The target is the 31-O-demethyl-FK506 methyltransferase FkbM from Actinomycetes.

Target sequence: MTGIRNITLDTGLDFWAPHEAEAHWQYEEIFKLGCYSGIRLPPGAYVIDVGANIGLFTYFLKRGCPTARVRAFEPMPEALASLRRNIEAHGLTGITIEECALGSGTEDEVPFVYYPQAPGNSTRYPEEKELQIAVLAREAPEEYIRAHYRGYSVPVQVARLSSYLVPGERVDLLKIDVEGAELDVLRGVDTEHWPLIGRLVLEVQDLDGRLDAIGDLLRGHGFVVDARPSPLIPEDVRTFLVHAVRPG

Starting nanobody sequence: EVQLVESGGGLVQPGGSLTLSCAASGFAILFYPMAWYRQAPGKKRELVAGINGLNRTTYMDSVKGRFTISRDNAKNSVYLQMNSLRAEDTAVYYCATKDPDRYFSDDDDEDNLLWGQGTLVTVSS

Structure prediction before any mutation:
Amino acid sequence: MTGIRNITLDTGLDFWAPHEAEAHWQYEEIFKLGCYSGIRLPPGAYVIDVGANIGLFTYFLKRGCPTARVRAFEPMPEALASLRRNIEAHGLTGITIEECALGSGTEDEVPFVYYPQAPGNSTRYPEEKELQIAVLAREAPEEYIRAHYRGYSVPVQVARLSSYLVPGERVDLLKIDVEGAELDVLRGVDTEHWPLIGRLVLEVQDLDGRLDAIGDLLRGHGFVVDARPSPLIPEDVRTFLVHAVRPG
Amino acid sequence: EVQLVESGGGLVQPGGSLTLSCAASGFAILFYPMAWYRQAPGKKRELVAGINGLNRTTYMDSVKGRFTISRDNAKNSVYLQMNSLRAEDTAVYYCATKDPDRYFSDDDDEDNLLWGQGTLVTVSS
């Protein structure tokens, strides 16, 4: 009676998801194209997963670093249900789930749009999907593209990341993939907490100068920033995978 | 309304060629894996070929090198080019995908597939 199902991904990996085709896309991105494969973490690393979705990144991470401690942020009910079922089904430990989104301030009942046919695209900023829709409509019938992005409003609690950061507790990796709110998440970090964060990886759609703004912010906190186009997304959608590391 | 409509089946001699088409309406095939299945009389339905949204293809062993699956997102259609046809290829061919409107169903896996009506391919001398 749920919007989630157990599915089998390419290598025989069973995973709970609200949308099978999208789960296969996420698997391809993470496991076959290796968009996170260059990241090395010490034993016992502390990882913050913002936009945890159904937990494929967390699963990937725990396969490579079984002793990692993970704090996962995910606001959408069906993604959360999937995430919890997948943690249990795969015996993953050391994971704390926060049922909220992150932003620049604390806000109650913020309207996010959930897209049942594209759950991973769910966003606080539904108007930002127009560029993606326009690019896809060049190659496929626009009527069907727009039907794919029909969604409905879900009230979401928004918190600041700094409310979860503790002096003296290093964050070895901060992963941010939240469909347009990446700069908001970064702006929710107090200046005195930035030294706690060792490394970042973000997926950013470059709207309104956002890529440059994120790059400038991160460099201002001492990071070397590398941005490359996302390999699964058409270039005209302007989506980038951003890595930030401290020199030395 | 989501729908798949197959066409292009017919009678063909061994060694001949045939192109099957599957026109989709109500959803964009760009976002979904698409497949051709076939069912010979008295046999179970079997996967023949698949193509995903990243254009990665799979084929059953007996058709590799003879059949080619492809898609055209602008026409919202999937094709199966069948060459070097053999009598064993005689079957009703079905286009299929996961039903975009039924991801929230509590029914078993068969209710999660969207099927076309099928198109008959007969290979006979």

All structures and binding outcomes here are computed predictions, not measurements.

## Mutant 1

What happens with tryptophan in place of the binder's Gly53, a CDR2 residue with no steady target contact?

Predicted binding is improved, and this mutant becomes the baseline. Trp53 lies against the target's Ala21, His24 and Trp25, probably covering helix surface that glycine leaves bare. The binder's Asp109 also gains a salt bridge to target Arg5.

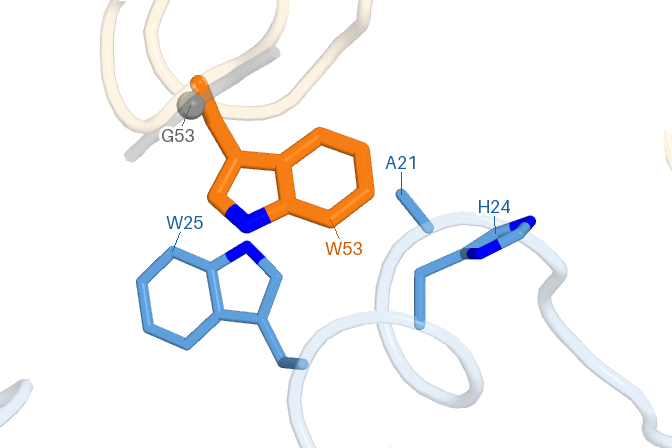
Tryptophan (orange) replaces Gly53 (gray) beside target Ala21, His24 and Trp25 (blue). These views use one predicted model apiece and draw its polar contacts as dashes; the description keeps to bonds found in a majority of the models.

## Mutant 2

The binder's Trp53 meets that helix, Leu54 touches target Glu28 and Leu232, and Asp101 in CDR3 has no steady partner. What about methionine in place of both Trp53 and Leu54, with tyrosine in place of Asp101?

This mutant ranks far better and becomes the baseline. Met53 touches target Ala21 and Trp25, Met54 meets Trp25 and Glu28, and Tyr101 reaches Gln117. The binder's Tyr32 gains contact with target His19 and His148, while the Asp109 salt bridge disappears. Flexible methionines may fit the helix better, but no single mutation can be credited.

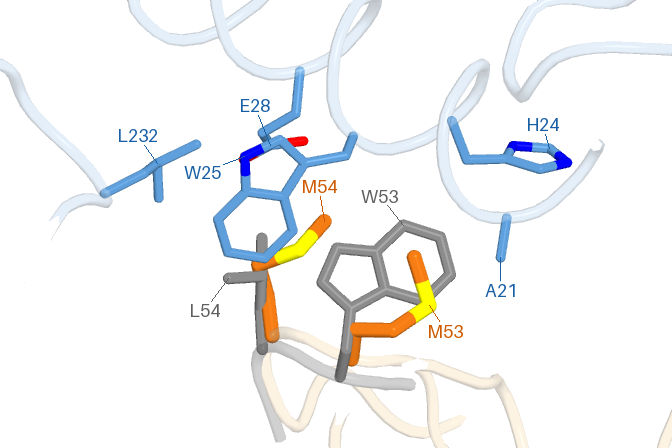
Methionines replace Trp53 and Leu54 near target Ala21, His24, Trp25, Glu28 and Leu232.

## Mutant 3

Tyr32 in CDR1 hydrogen-bonds to target His19, Gln117 and His148 and touches Ala21. How does alanine in place of Tyr32 fare, alongside proline in place of CDR3's unengaged Ser105?

Predicted binding is reduced, so the baseline stays. Neither new residue holds a target contact. Losing tyrosine's ring and hydroxyl is the likely cost, though proline may contribute.

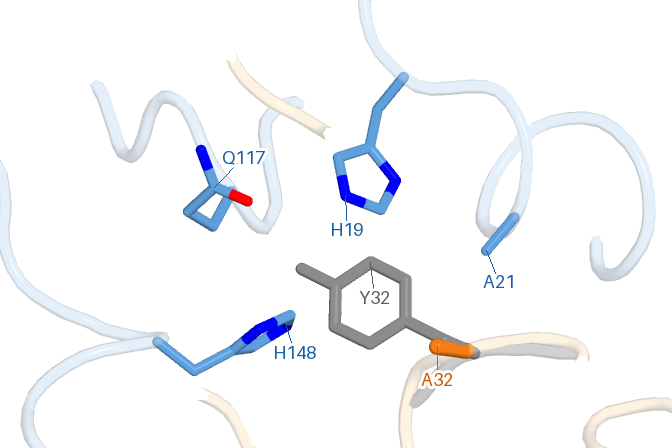
Alanine replaces Tyr32 near target His19, Ala21, Gln117 and His148.

## Mutant 4

The binder's Met53 and Met54 cover target Ala21, Trp25 and Glu28, while its Tyr101 meets Gln117. What follows from glycine in place of Met53, phenylalanine in place of Met54 and aspartate in place of Tyr101?

The mutant ranks worse and is dropped. Phe54 reaches target His24, Trp25, Glu28 and Leu232, but Gly53 loses contact and Asp101 only grazes Gln117. Those losses may outweigh anything the ring adds.

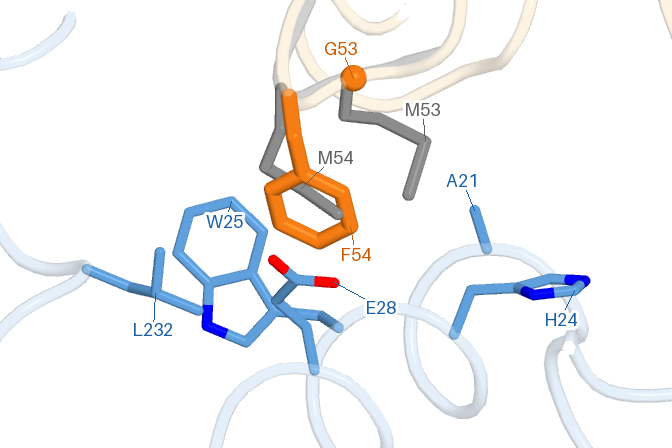
Phenylalanine replaces Met54 and glycine replaces Met53 near target Ala21, His24, Trp25, Glu28 and Leu232.

## Mutant 5

Neither Phe104 nor Asn112 in CDR3 steadily contacts the target in the baseline. What comes of glutamine in place of Phe104 and aspartate in place of Asn112?

Predicted binding is improved, and both mutations join the baseline. Asp112 rests against target Arg5 and forms a salt bridge, while Gln104 stays unengaged. Charge pairing is the plausible reason, although neither mutation is tested alone.

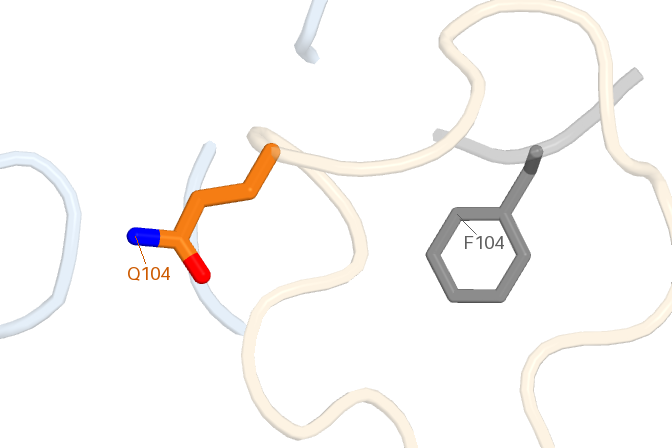
Glutamine replaces Phe104, with the old binder laid onto the new pose and no target residue close enough to draw.

## Mutant 6

Phe27 in CDR1 grazes target Tyr144, and Asp106 in CDR3 has no steady partner. What does tyrosine in place of Phe27 do, together with asparagine in place of Asp106?

The pair ranks worse and is not kept. Contacts at both positions stay the same, leaving no clear explanation, although the binder's Leu30 loses contact with target Ile145.

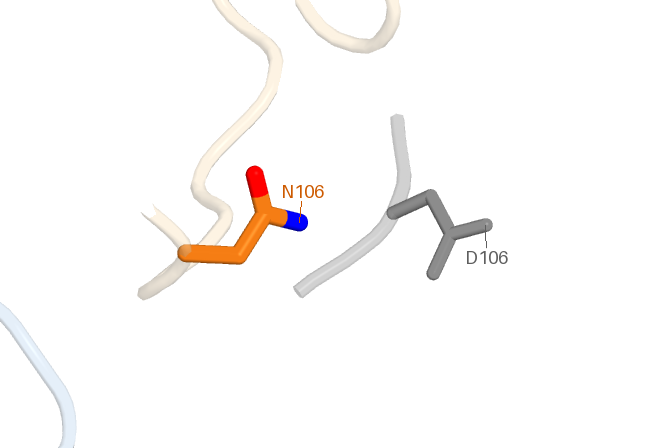
Asparagine replaces Asp106, with the old binder laid onto the new pose and no target residue near enough to show.

## Mutant 7

The binder's Tyr32 hydrogen-bonds to target His19 and Gln117 and lies against His19, Ala21 and His148. What is the effect of asparagine in place of Tyr32?

Predicted binding is greatly reduced, and tyrosine stays. Asn32 makes no lasting contact, and the binder's Leu30 shifts from target Ile145 to Leu136 and Ala140. Asparagine can form hydrogen bonds, but is probably too short to reach tyrosine's partners.

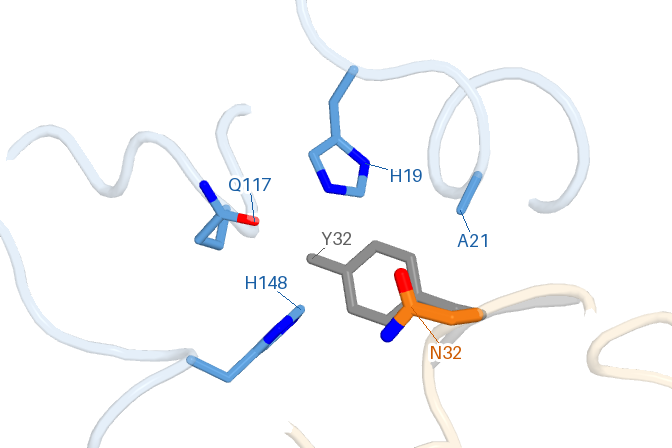
Asparagine replaces Tyr32 beside target His19, Ala21, Gln117 and His148.

## Mutant 8

With the binder's Tyr32 holding those same contacts, Arg102 in CDR3 has none and Glu110 brushes target Arg5. What about glycine in place of Tyr32, asparagine in place of Arg102 and aspartate in place of Glu110?

This combination ranks far worse and is set aside. Gly32 only grazes target Ala21, and the other new residues are unengaged. The missing tyrosine probably accounts for much of the drop.

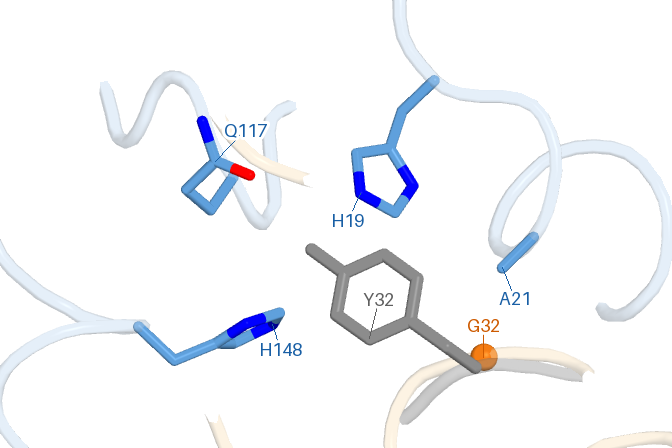
Glycine replaces Tyr32 near target His19, Ala21, Gln117 and His148.

## Mutant 9

Neither Arg102 nor Asp109 in CDR3 holds a steady target contact. How does the binder fare with lysine in place of Arg102 and proline in place of Asp109?

Predicted binding is sharply reduced, and the baseline stands. Lys102 brushes target Arg5, and the binder's Leu30 leaves target Ile145. These contacts hardly explain so large an effect; proline may distort the loop.

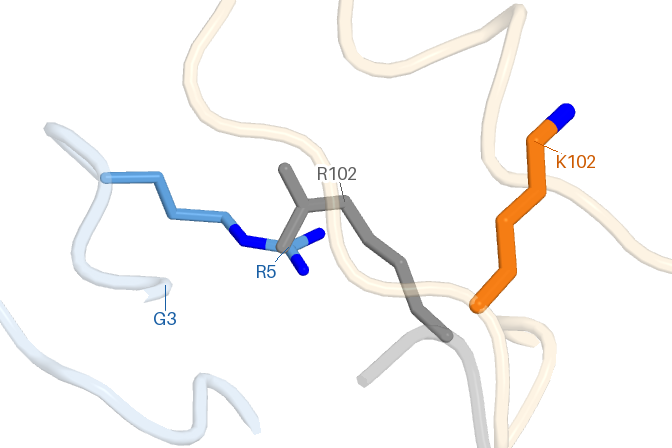
Lysine replaces Arg102 near target Gly3 and Arg5.

## Mutant 10

The binder's Phe27 grazes target Tyr144, and its Tyr101 rests on target Gln117. What happens with aspartate in place of Phe27 and histidine in place of Tyr101?

The mutant ranks far worse and is discarded. It cannot be placed reliably on the target, so its contacts are unknown. Phe27 may support the shape of CDR1, a role a small charged residue would fill poorly.

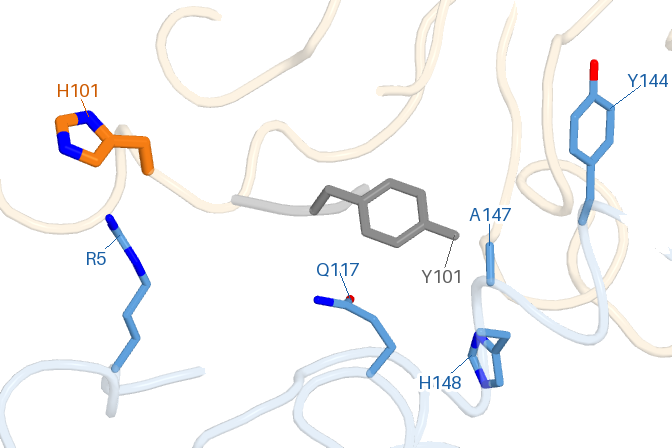
Histidine replaces Tyr101, with the mutant laid onto the earlier pose near target Arg5, Gln117, Tyr144 and His148.

## Mutant 11

Phe31 in CDR1 nestles among target Leu136, Ile145, His148 and Tyr149. What does valine in place of Phe31 do?

Predicted binding is greatly reduced, so phenylalanine remains. Val31 touches only target His148, and the binder's Leu30 moves from target Ile145 to Leu136 and Ala140. Although hydrophobic, valine seems too small to span this patch.

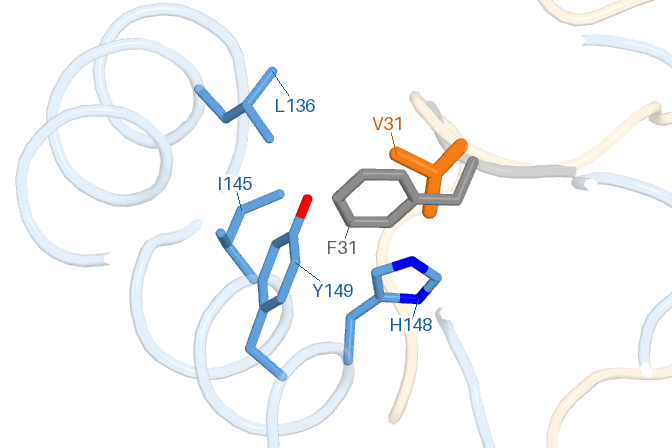
Valine replaces Phe31 among target Leu136, Ile145, His148 and Tyr149.

## Mutant 12

The binder's Phe31 fills that patch, while its Met53 touches target Ala21. What results from arginine in place of Phe31 and isoleucine in place of Met53?

The pair ranks far worse, and neither is kept. No dependable binding arrangement emerges. A charge in the largely hydrophobic patch is a likely cause, though isoleucine's share is unknown.

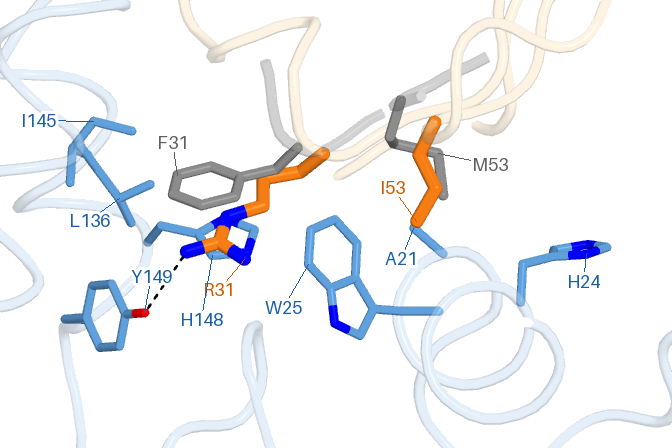
Arginine replaces Phe31 and isoleucine replaces Met53 near target Ala21, Trp25, Leu136, Ile145, His148 and Tyr149.

## Mutant 13

The binder's Tyr32 bonds to target His19 and Gln117, Met54 meets target Trp25 and Glu28, and Arg102 is unengaged. What about glutamine in place of Tyr32, phenylalanine in place of Met54 and asparagine in place of Arg102?

Predicted binding is reduced, leaving the baseline as it is. Gln32 holds no contact, Phe54 adds target His24 and Leu232, and Asn102 makes a backbone hydrogen bond with target Arg5. These additions may partly offset losing tyrosine.

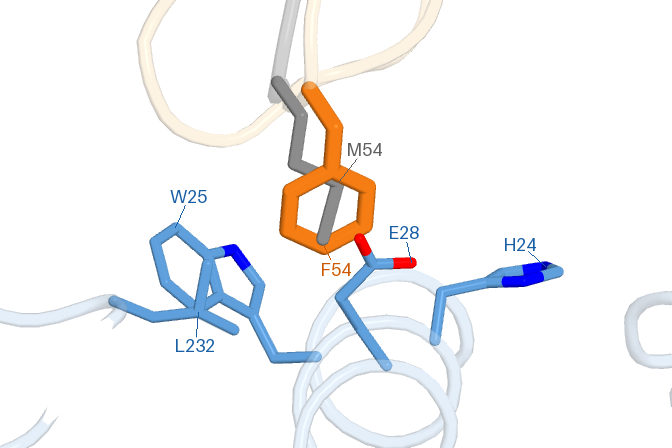
Phenylalanine replaces Met54 beside target His24, Trp25, Glu28 and Leu232.

## Mutant 14

In CDR3, Tyr101 touches target Gln117, while Arg102 and Tyr103 lack steady partners. How do leucine in place of Tyr101, threonine in place of Arg102 and phenylalanine in place of Tyr103 fare?

Together they rank far worse and are dropped. Leu101 only skims target Gln117, although Phe103 meets Pro116 and Gln117, and Thr102 forms a backbone hydrogen bond with target Arg5. Losing the Tyr101 ring or reshaping the loop could be responsible.

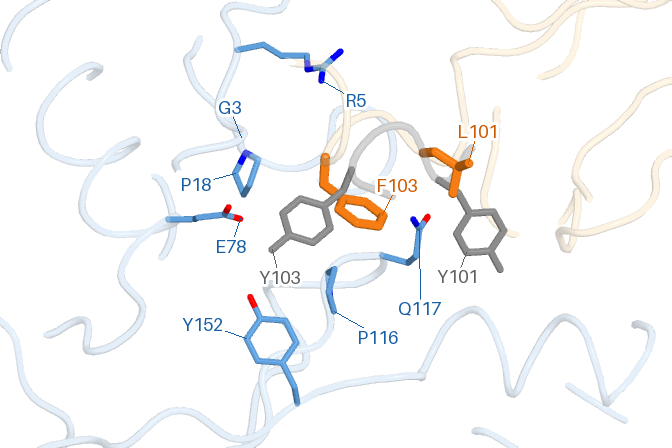
Phenylalanine replaces Tyr103 and leucine replaces Tyr101 near target residues including Arg5, Pro116 and Gln117.

## Mutant 15

The binder's Phe27 brushes target Tyr144, and Lys98 in CDR3 forms a salt bridge with target Glu20. What happens with arginine in place of both Phe27 and Lys98?

Predicted binding is strongly reduced, and the baseline holds. Arg27 still brushes Tyr144, while Arg98 keeps the bridge but sits near the target's positive Arg5. Charge repulsion, a disturbed CDR1 or both may explain the loss.

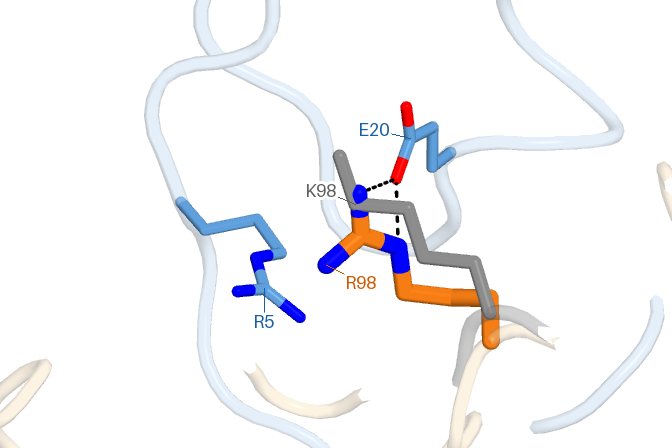
Arginine replaces Lys98 near target Arg5 and Glu20.

## What the predictions favor

The best design is mutant 5, which ranks far better than the start. It carries Met53, Met54, Tyr101, Gln104 and Asp112, and its interface is predicted with confidence.

Final sequence: EVQLVESGGGLVQPGGSLTLSCAASGFAILFYPMAWYRQAPGKKRELVAGINMMNRTTYMDSVKGRFTISRDNAKNSVYLQMNSLRAEDTAVYYCATKDPYRYQSDDDDEDDLLWGQGTLVTVSS

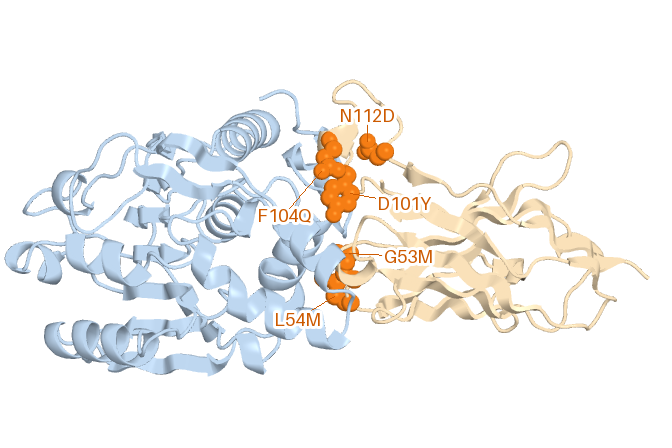
The final complex shows the target in pale blue and the binder in pale orange, with side chains that differ from the start as orange spheres.

The predictions favor two aromatic anchors in CDR1, each supported by a single mutation. Phe31 spans the target's patch around Leu136 and Ile145, and Tyr32 combines ring contacts with hydrogen bonds to target His19 and Gln117.

In CDR2, they favor a sizeable hydrophobic residue at position 53 against target Ala21. Methionines at 53 and 54 do best together with Tyr101 against target Gln117, though their separate contributions are unknown. Complementary charges complete the modelled interface: binder Arg56, Lys98 and Asp112 pair with target Glu28, Glu20 and Arg5, respectively.

The predictions disfavor shrinking either aromatic anchor. Less certainly, since these mutations come in combinations, they disfavor replacing the binder's Phe27, Tyr101 or Arg102, adding proline to CDR3, and bringing positive charge near target Arg5.